Designing a minibinder for a coil containing protein from Sporomusaceae

The target is a coil containing protein from Sporomusaceae, or possibly one domain of it.

Target sequence: MSTKLTVPDNPTPAQLQYLLSVCSNEMARLGDIVAGYKQDSATKAIRLKRAQARATVKYKGQGNVDYIKALVEIDEDVIAAVDLLDYAEGVYILAKAELDGYDAQFVALRKIAEIRKQEMRSLNG

Starting binder sequence: SLTDAQALAFLQRAIEILAKFDDEFSEEAQEEAQEFLEEFKKNGSKGIFRDFIKFLKKFLKKR

Predicted structure:
Amino acid sequence: MSTKLTVPDNPTPAQLQYLLSVCSNEMARLGDIVAGYKQDSATKAIRLKRAQARATVKYKGQGNVDYIKALVEIDEDVIAAVDLLDYAEGVYILAKAELDGYDAQFVALRKIAEIRKQEMRSLNG
Amino acid sequence: SLTDAQALAFLQRAIEILAKFDDEFSEEAQEEAQEFLEEFKKNGSKGIFRDFIKFLKKFLKKR
């Protein structure tokens, strides 16, 4: 339900404060989500390593190292674990991208506010 | 396990987020991403999903 942030051409201090508040709140919310997705990704990576180990034992003695690796890659449990890891990494990366997007907007808005502050002081002096 | 519905929702959401926040997500890149989405709708292959994850990392690697 995130809406695209629109920055007015000549924002008032109240508009800037509102936009900065929106960015800060979204960054806080997304930070928790990103941390959770990173942890889930790590869990799925461990589960993949274990599925690969189980598959390697399952196919032990059926051929050389390269042949066993191929059997492990097509193993049903290994494929399922790869799919779950791919998804876990995907949602992490996407949440991180959204967080970084709001962070970049926050920095830009702070800079606009500082430039406007300096311009006002120059006009008064 | 990962369902086709979950993967489809992710692909749609990823295109939306990149279009919103990624300056390098050009019109050409959007068309390429849409092709992944359409191919996934047609075939439902987890290989297509894995390739899309690689594509997504390409645009976010430099951050």

Every structure and effect described here is a model's prediction, and nothing has been measured in a lab.

The first candidate makes the replacement Q6R in the starting binder and is predicted to bind more weakly. Gln6, in the binder's first helix, only grazes the target's Tyr87. Arginine packs against that ring, but the binder's Leu2 loses its own contact with it, and the binder's Arg13 ends up near the like charge of the target's Arg29. These side effects may outweigh the new packing. The starting design remains the running best.

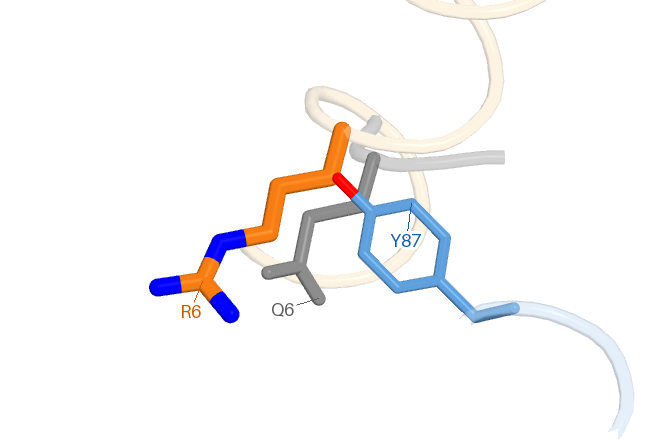
Q6R beside the target's Tyr87, with the old side chain in gray, the new one in orange and target residues in blue. In every panel, a dashed line is a polar contact in that particular model; some don't hold up in repeat predictions, and the text doesn't count them.

With F49W, the modelled interface deteriorates sharply. Phe49, in the binder's third helix, lies against the target's Asp86 and Tyr87. With tryptophan there, the model cannot place the binder with confidence, so there are no new contacts to compare. The larger double ring probably does not fit the space, and Phe49 stays.

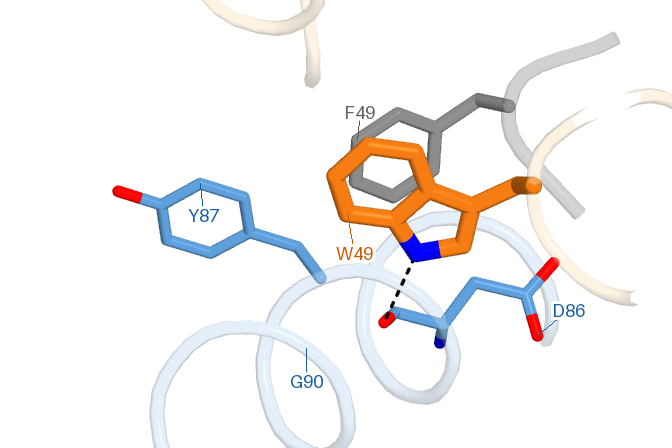
F49W with the target's Asp86, Tyr87 and Gly90.

The pair I17V and F21M is expected to help. Both sit in the binder's first helix. Val17 keeps the contacts that isoleucine makes with the target's Leu94 and Glu98. Phe21 rests on the target's Glu98, Gly101 and Tyr102, whereas Met21 just brushes Ala97. Less bulk at this end of the helix may let the binder settle more comfortably, although neither replacement can be credited alone. Both are carried forward in the new running best.

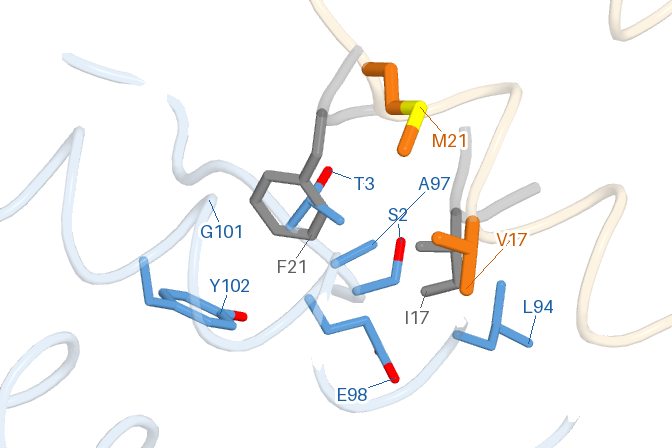
I17V and F21M with the target's Ser2, Thr3, Leu94, Ala97, Glu98, Gly101 and Tyr102.

A candidate carrying L2M and L56Y is much less likely to bind, by the model. In the running best, Leu2 reaches from the binder's opening loop to the target's Asp83 and Tyr87, and Leu56 in the third helix meets the target's Ile93. The candidate has no reliable predicted placement. A bulky tyrosine could crowd the interface, or flexible methionine could be a poor substitute for leucine, and the two effects cannot be separated. Both leucines are retained.

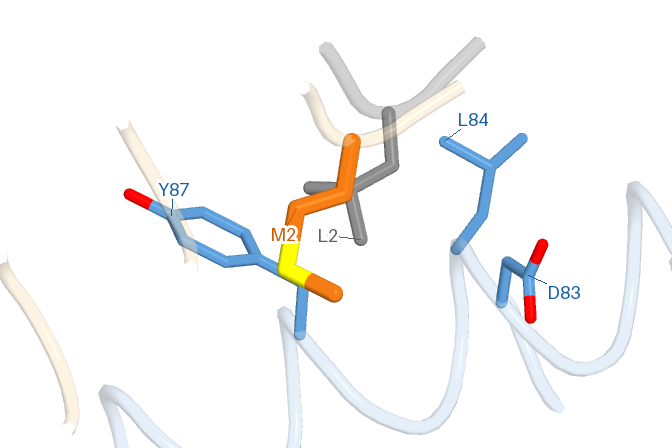
L2M with the target's Asp83, Leu84 and Tyr87.

Combining A14V with K20I is expected to hurt badly. The binder's Ala14 sits against the target's Leu94, while its Lys20 lightly touches the target's first residues, Met1 to Lys4. Again the model finds no convincing arrangement for the complex. Valine may be too large where alanine already meets the target, but putting a branched hydrophobe in place of lysine could also contribute. The pair is dropped.

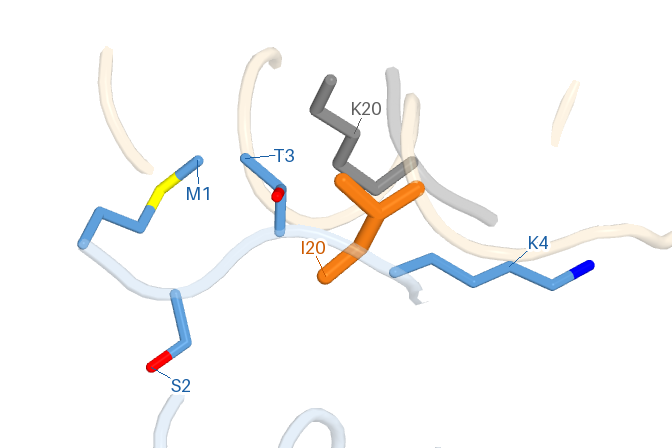
K20I near the target's Met1, Ser2, Thr3 and Lys4.

F49L together with L56I gives weaker predicted binding. The binder's Phe49 packs against the target's Tyr87, but Leu49 finds no lasting partner. Ile56 only skims the target's Ile93 and Leu94, where leucine rests properly on Ile93. The binder also loses the salt bridge from Arg50 to the target's Asp83 and the packing of Lys57 on Glu89. The third helix seems to loosen along its length, and the running best is unchanged.

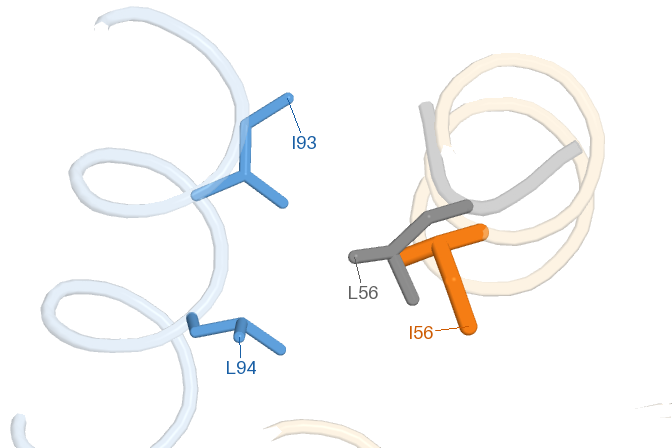
L56I with the target's Ile93 and Leu94.

The modelled interface deteriorates greatly with R50S and K57R. The binder's Arg50 forms salt bridges with the target's Asp83 and Asp86, while serine offers only a hydrogen bond to Asp86. Arg57 preserves lysine's salt bridge to the target's Glu89 and its contact with Ile93, though not the packing on Glu89. Removing a positive charge from this acidic patch looks like the larger cost, but it is not tested alone. Neither replacement is kept.

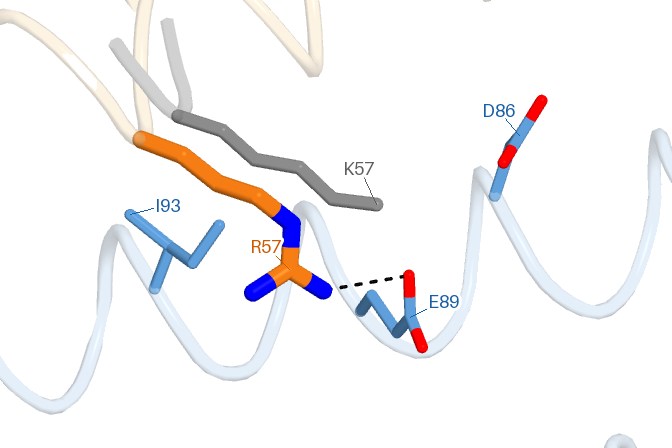
K57R with the target's Asp86, Glu89 and Ile93.

E16K and L60V are predicted to make the binder hold on far more weakly. Position 16, in the binder's first helix, has no consistent target contact as either glutamate or lysine. Leu60, near the end of the third helix, spans the target's Ile93 and Ala97, and the shorter valine reaches only Ile93. That lost hydrophobic cover is a plausible cause, though the charge reversal could act indirectly. The candidate is set aside.

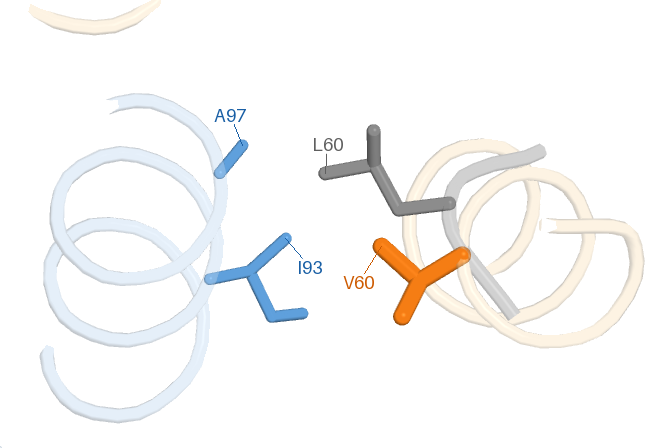
L60V with the target's Ile93 and Ala97.

Next, L2V with R50P is expected to hurt severely. The binder's Val2 still meets the target's Asp83 and Tyr87 and adds Leu84. Pro50, however, gives up arginine's salt bridges and hardly touches the target's Asp86. Elsewhere the binder's Lys20 gains a backbone hydrogen bond to the target's Lys4 and its Met21 reaches Met1, while its Val17 leaves Glu98 and its Leu56 moves from Ile93 to Leu94. Proline is the likelier culprit, since it removes the charge and tends to disrupt a helix. The running best stands.

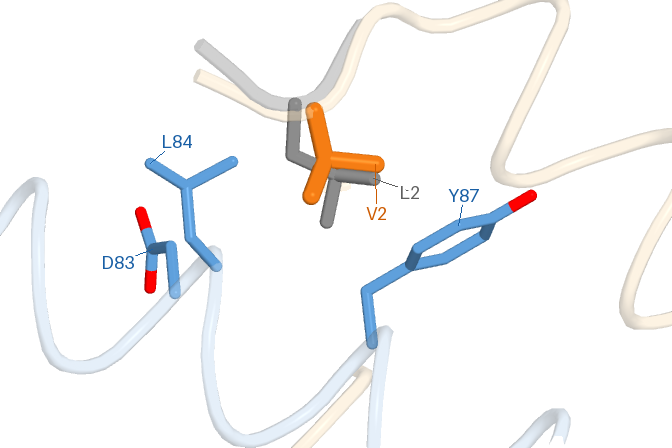
L2V with the target's Asp83, Leu84 and Tyr87.

By the model, the candidate with A14G and I53V is far less likely to bind. Without alanine's methyl group, the binder's Gly14 scarcely reaches the target's Leu94. In the third helix, Val53 contacts the target's Gly90 in place of Asp86. The binder's Arg50 loses its salt bridge to Asp83, its Leu56 shifts to Leu94, and both Leu56 and Leu60 come off the target's Ile93. Trimming both helices may undermine their fit, and glycine also favors helix less than alanine does. Both replacements are discarded.

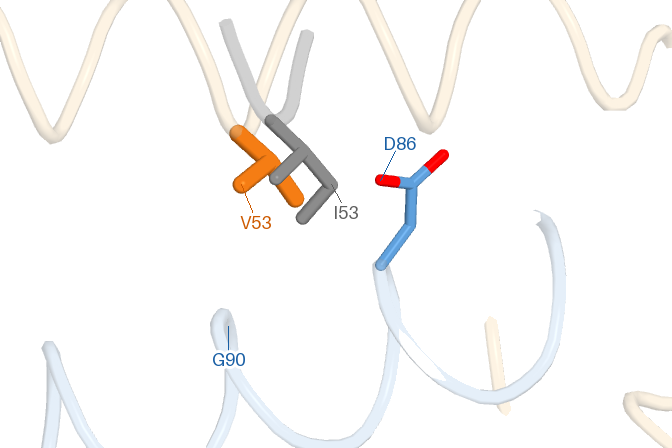
I53V with the target's Asp86 and Gly90.

D22E leaves the modelled interface about as good as before. Asp22, in the loop after the binder's first helix, forms a salt bridge with the target's Lys4. The longer glutamate keeps the charge but makes no stable contact. This peripheral bridge therefore seems to contribute little. With no gain, Asp22 stays.

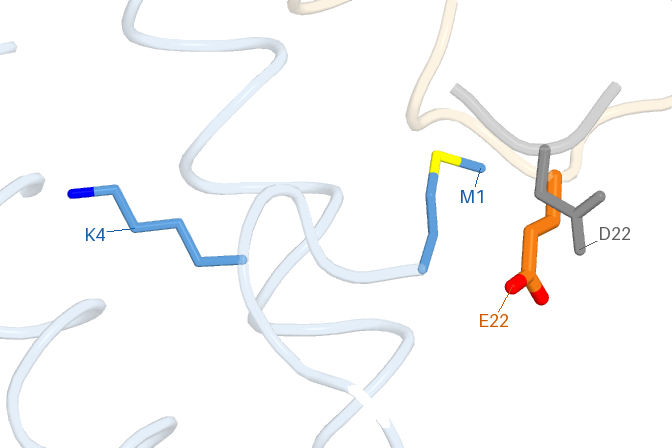
D22E near the target's Met1 and Lys4.

K20N makes no real difference to predicted binding. Like lysine, the binder's Asn20 brushes the target's Ser2, Thr3 and Lys4, though it no longer reaches Met1. Such glancing contact with a loop apparently does not need a positive charge. The running best keeps Lys20.

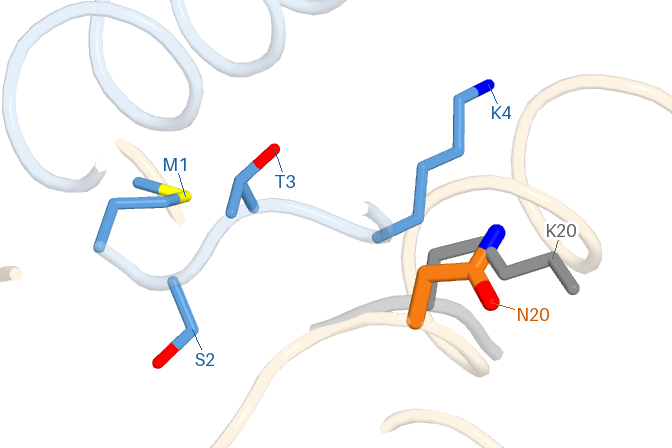
K20N near the target's Met1, Ser2, Thr3 and Lys4.

With L2R and L60F, the candidate is predicted to bind more weakly. The binder's Arg2 does not hold the contacts that leucine makes with the target's Asp83 and Tyr87, while Phe60 covers the target's Ile93 and Ala97 as leucine does. The binder's Lys46 gains a salt bridge to Asp83, and its Leu56 leaves Ile93. The lost packing at position 2 is the most visible defect, and the pair is not adopted.

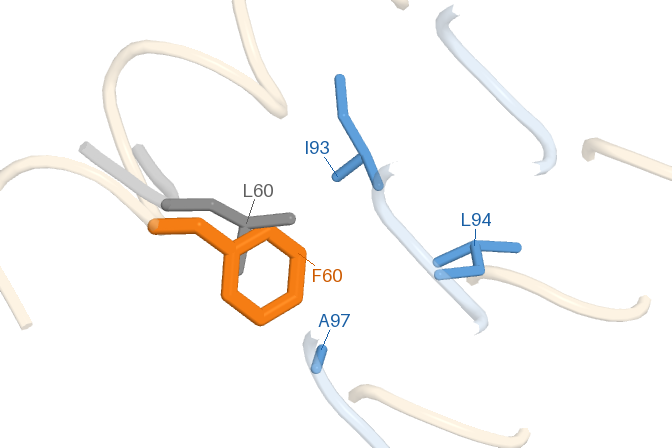
L60F with the target's Ile93, Leu94 and Ala97.

E16W combined with K46F is expected neither to help nor to hurt. The binder's Trp16 reaches the target's Lys4, where glutamate has no regular partner. In the third helix, Phe46 lies against the target's Asp83 just as lysine does, and the binder's Leu56 loses Ile93. Aromatic bulk at these edge positions brings no net benefit, so the running best carries on unchanged.

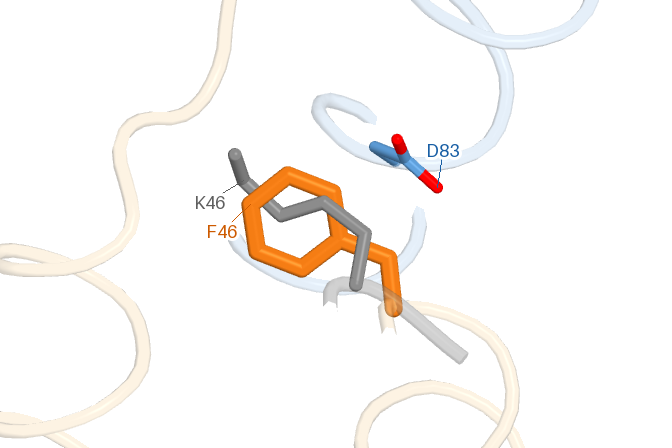
K46F beside the target's Asp83.

When L60F is made alone, the modelled interface improves. The binder's Phe60 has the same target partners as leucine, Ile93 and Ala97, and its broader ring probably covers this hydrophobic patch better, even though the binder's Leu56 slips off Ile93. The comparison also identifies L2R as the harmful half of the earlier pair. This candidate becomes the running best.

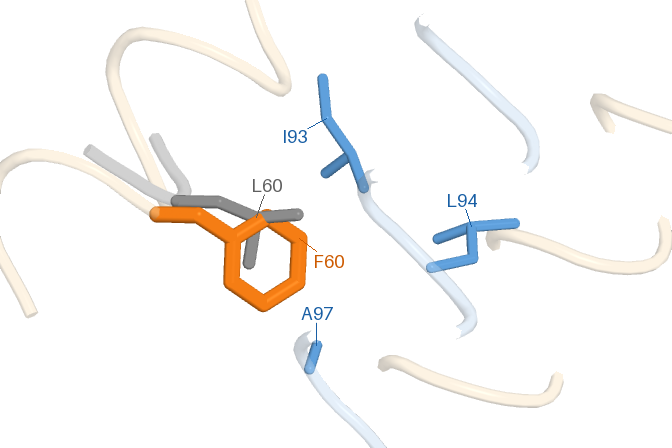
L60F on its own, with the target's Ile93, Leu94 and Ala97.

Adding L2A and F60W makes binding less likely, by the model. The binder's Ala2 is too short to keep leucine's hold on the target's Asp83 and Tyr87. Trp60 retains the target's Ile93 and Ala97 and extends to Lys96, but the binder shifts position. Its Leu56 regains Ile93, while its Val17 loses Leu94 and its Asp22 loses both packing and salt bridge with Lys4. Either the missing leucine or the larger ring could drive the shift. Leu2 and Phe60 remain.

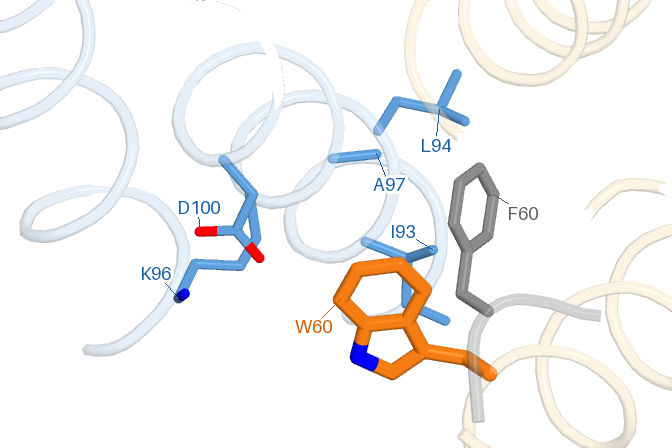
F60W with the target's Ile93, Leu94, Lys96, Ala97 and Asp100.

The candidate with Q6E and F10V is predicted to bind more tightly. In the binder's first helix, Glu6 packs on the target's Tyr87, which glutamine barely reaches. Phe10 spreads over the target's Tyr87, Gly90, Val91 and Leu94, while Val10 keeps only Tyr87 and Gly90. A smaller side chain may let the helix sit closer. Arginine at position 6 also packs on Tyr87 yet fares worse, so that contact alone does not explain the gain, and the credit cannot be divided. Both replacements are carried forward.

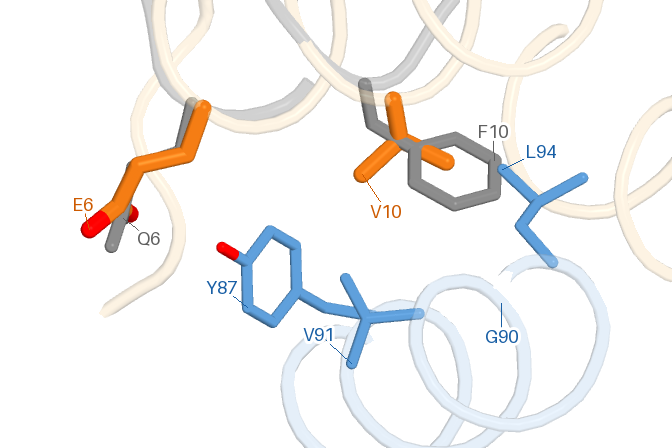
Q6E and F10V with the target's Tyr87, Gly90, Val91 and Leu94.

This candidate is the best overall. It carries Q6E, F10V, I17V, F21M and L60F, has a confidently modelled interface, and is much more likely to bind than the starting design, by the model.

Final binder sequence: SLTDAEALAVLQRAIEVLAKMDDEFSEEAQEEAQEFLEEFKKNGSKGIFRDFIKFLKKFFKKR

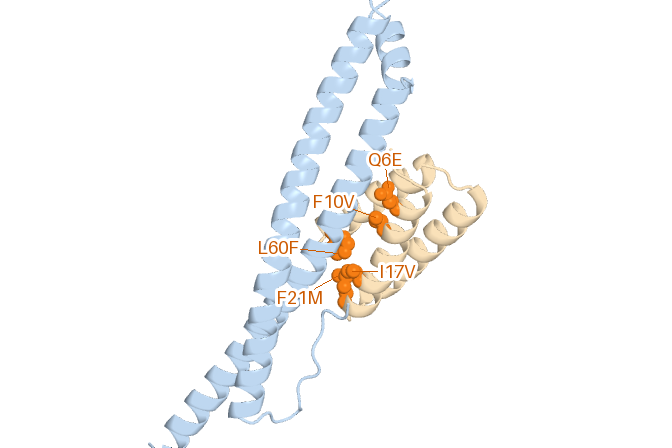
The whole final complex, with the target in pale blue, the binder in pale orange and the side chains that differ from the start as orange spheres.

The predictions favor a binder that lays its first and third helices along the target's helical stretch from Val82 to Glu98. On the binder's first helix, they favor modest hydrophobic side chains: Val10 against the target's Tyr87 and Gly90, and Ala14 and Val17 against Leu94. These are flanked by the binder's Glu6 on Tyr87 and its Arg13, which forms a salt bridge to Glu98, with methionine at position 21. Leucine at binder position 2 covers the target's Asp83 and Tyr87.

On the binder's third helix, the predictions favor phenylalanine at 49 against the target's Asp86 and Tyr87, and at 60 over Ile93 and Ala97, with Ile53 and Leu56 between them. Positive side chains appear to suit the target's acidic edge. The binder's Lys57 pairs with Glu89, and its Arg50 lies against Val82 and Asp86, although the earlier Arg50 salt bridges are absent from the final model. Binder positions 16, 20, 22 and 46 tolerate some change without gaining from it.

The clearest things to avoid in the binder are arginine at 2 or 6 and tryptophan at 49. Replacing Ala14, Arg50 or Leu56, or shrinking position 60, also looks risky, though that evidence comes only from paired replacements. Overall, the predictions favor side chains sized to fit the target's surface over ones that simply touch more of it.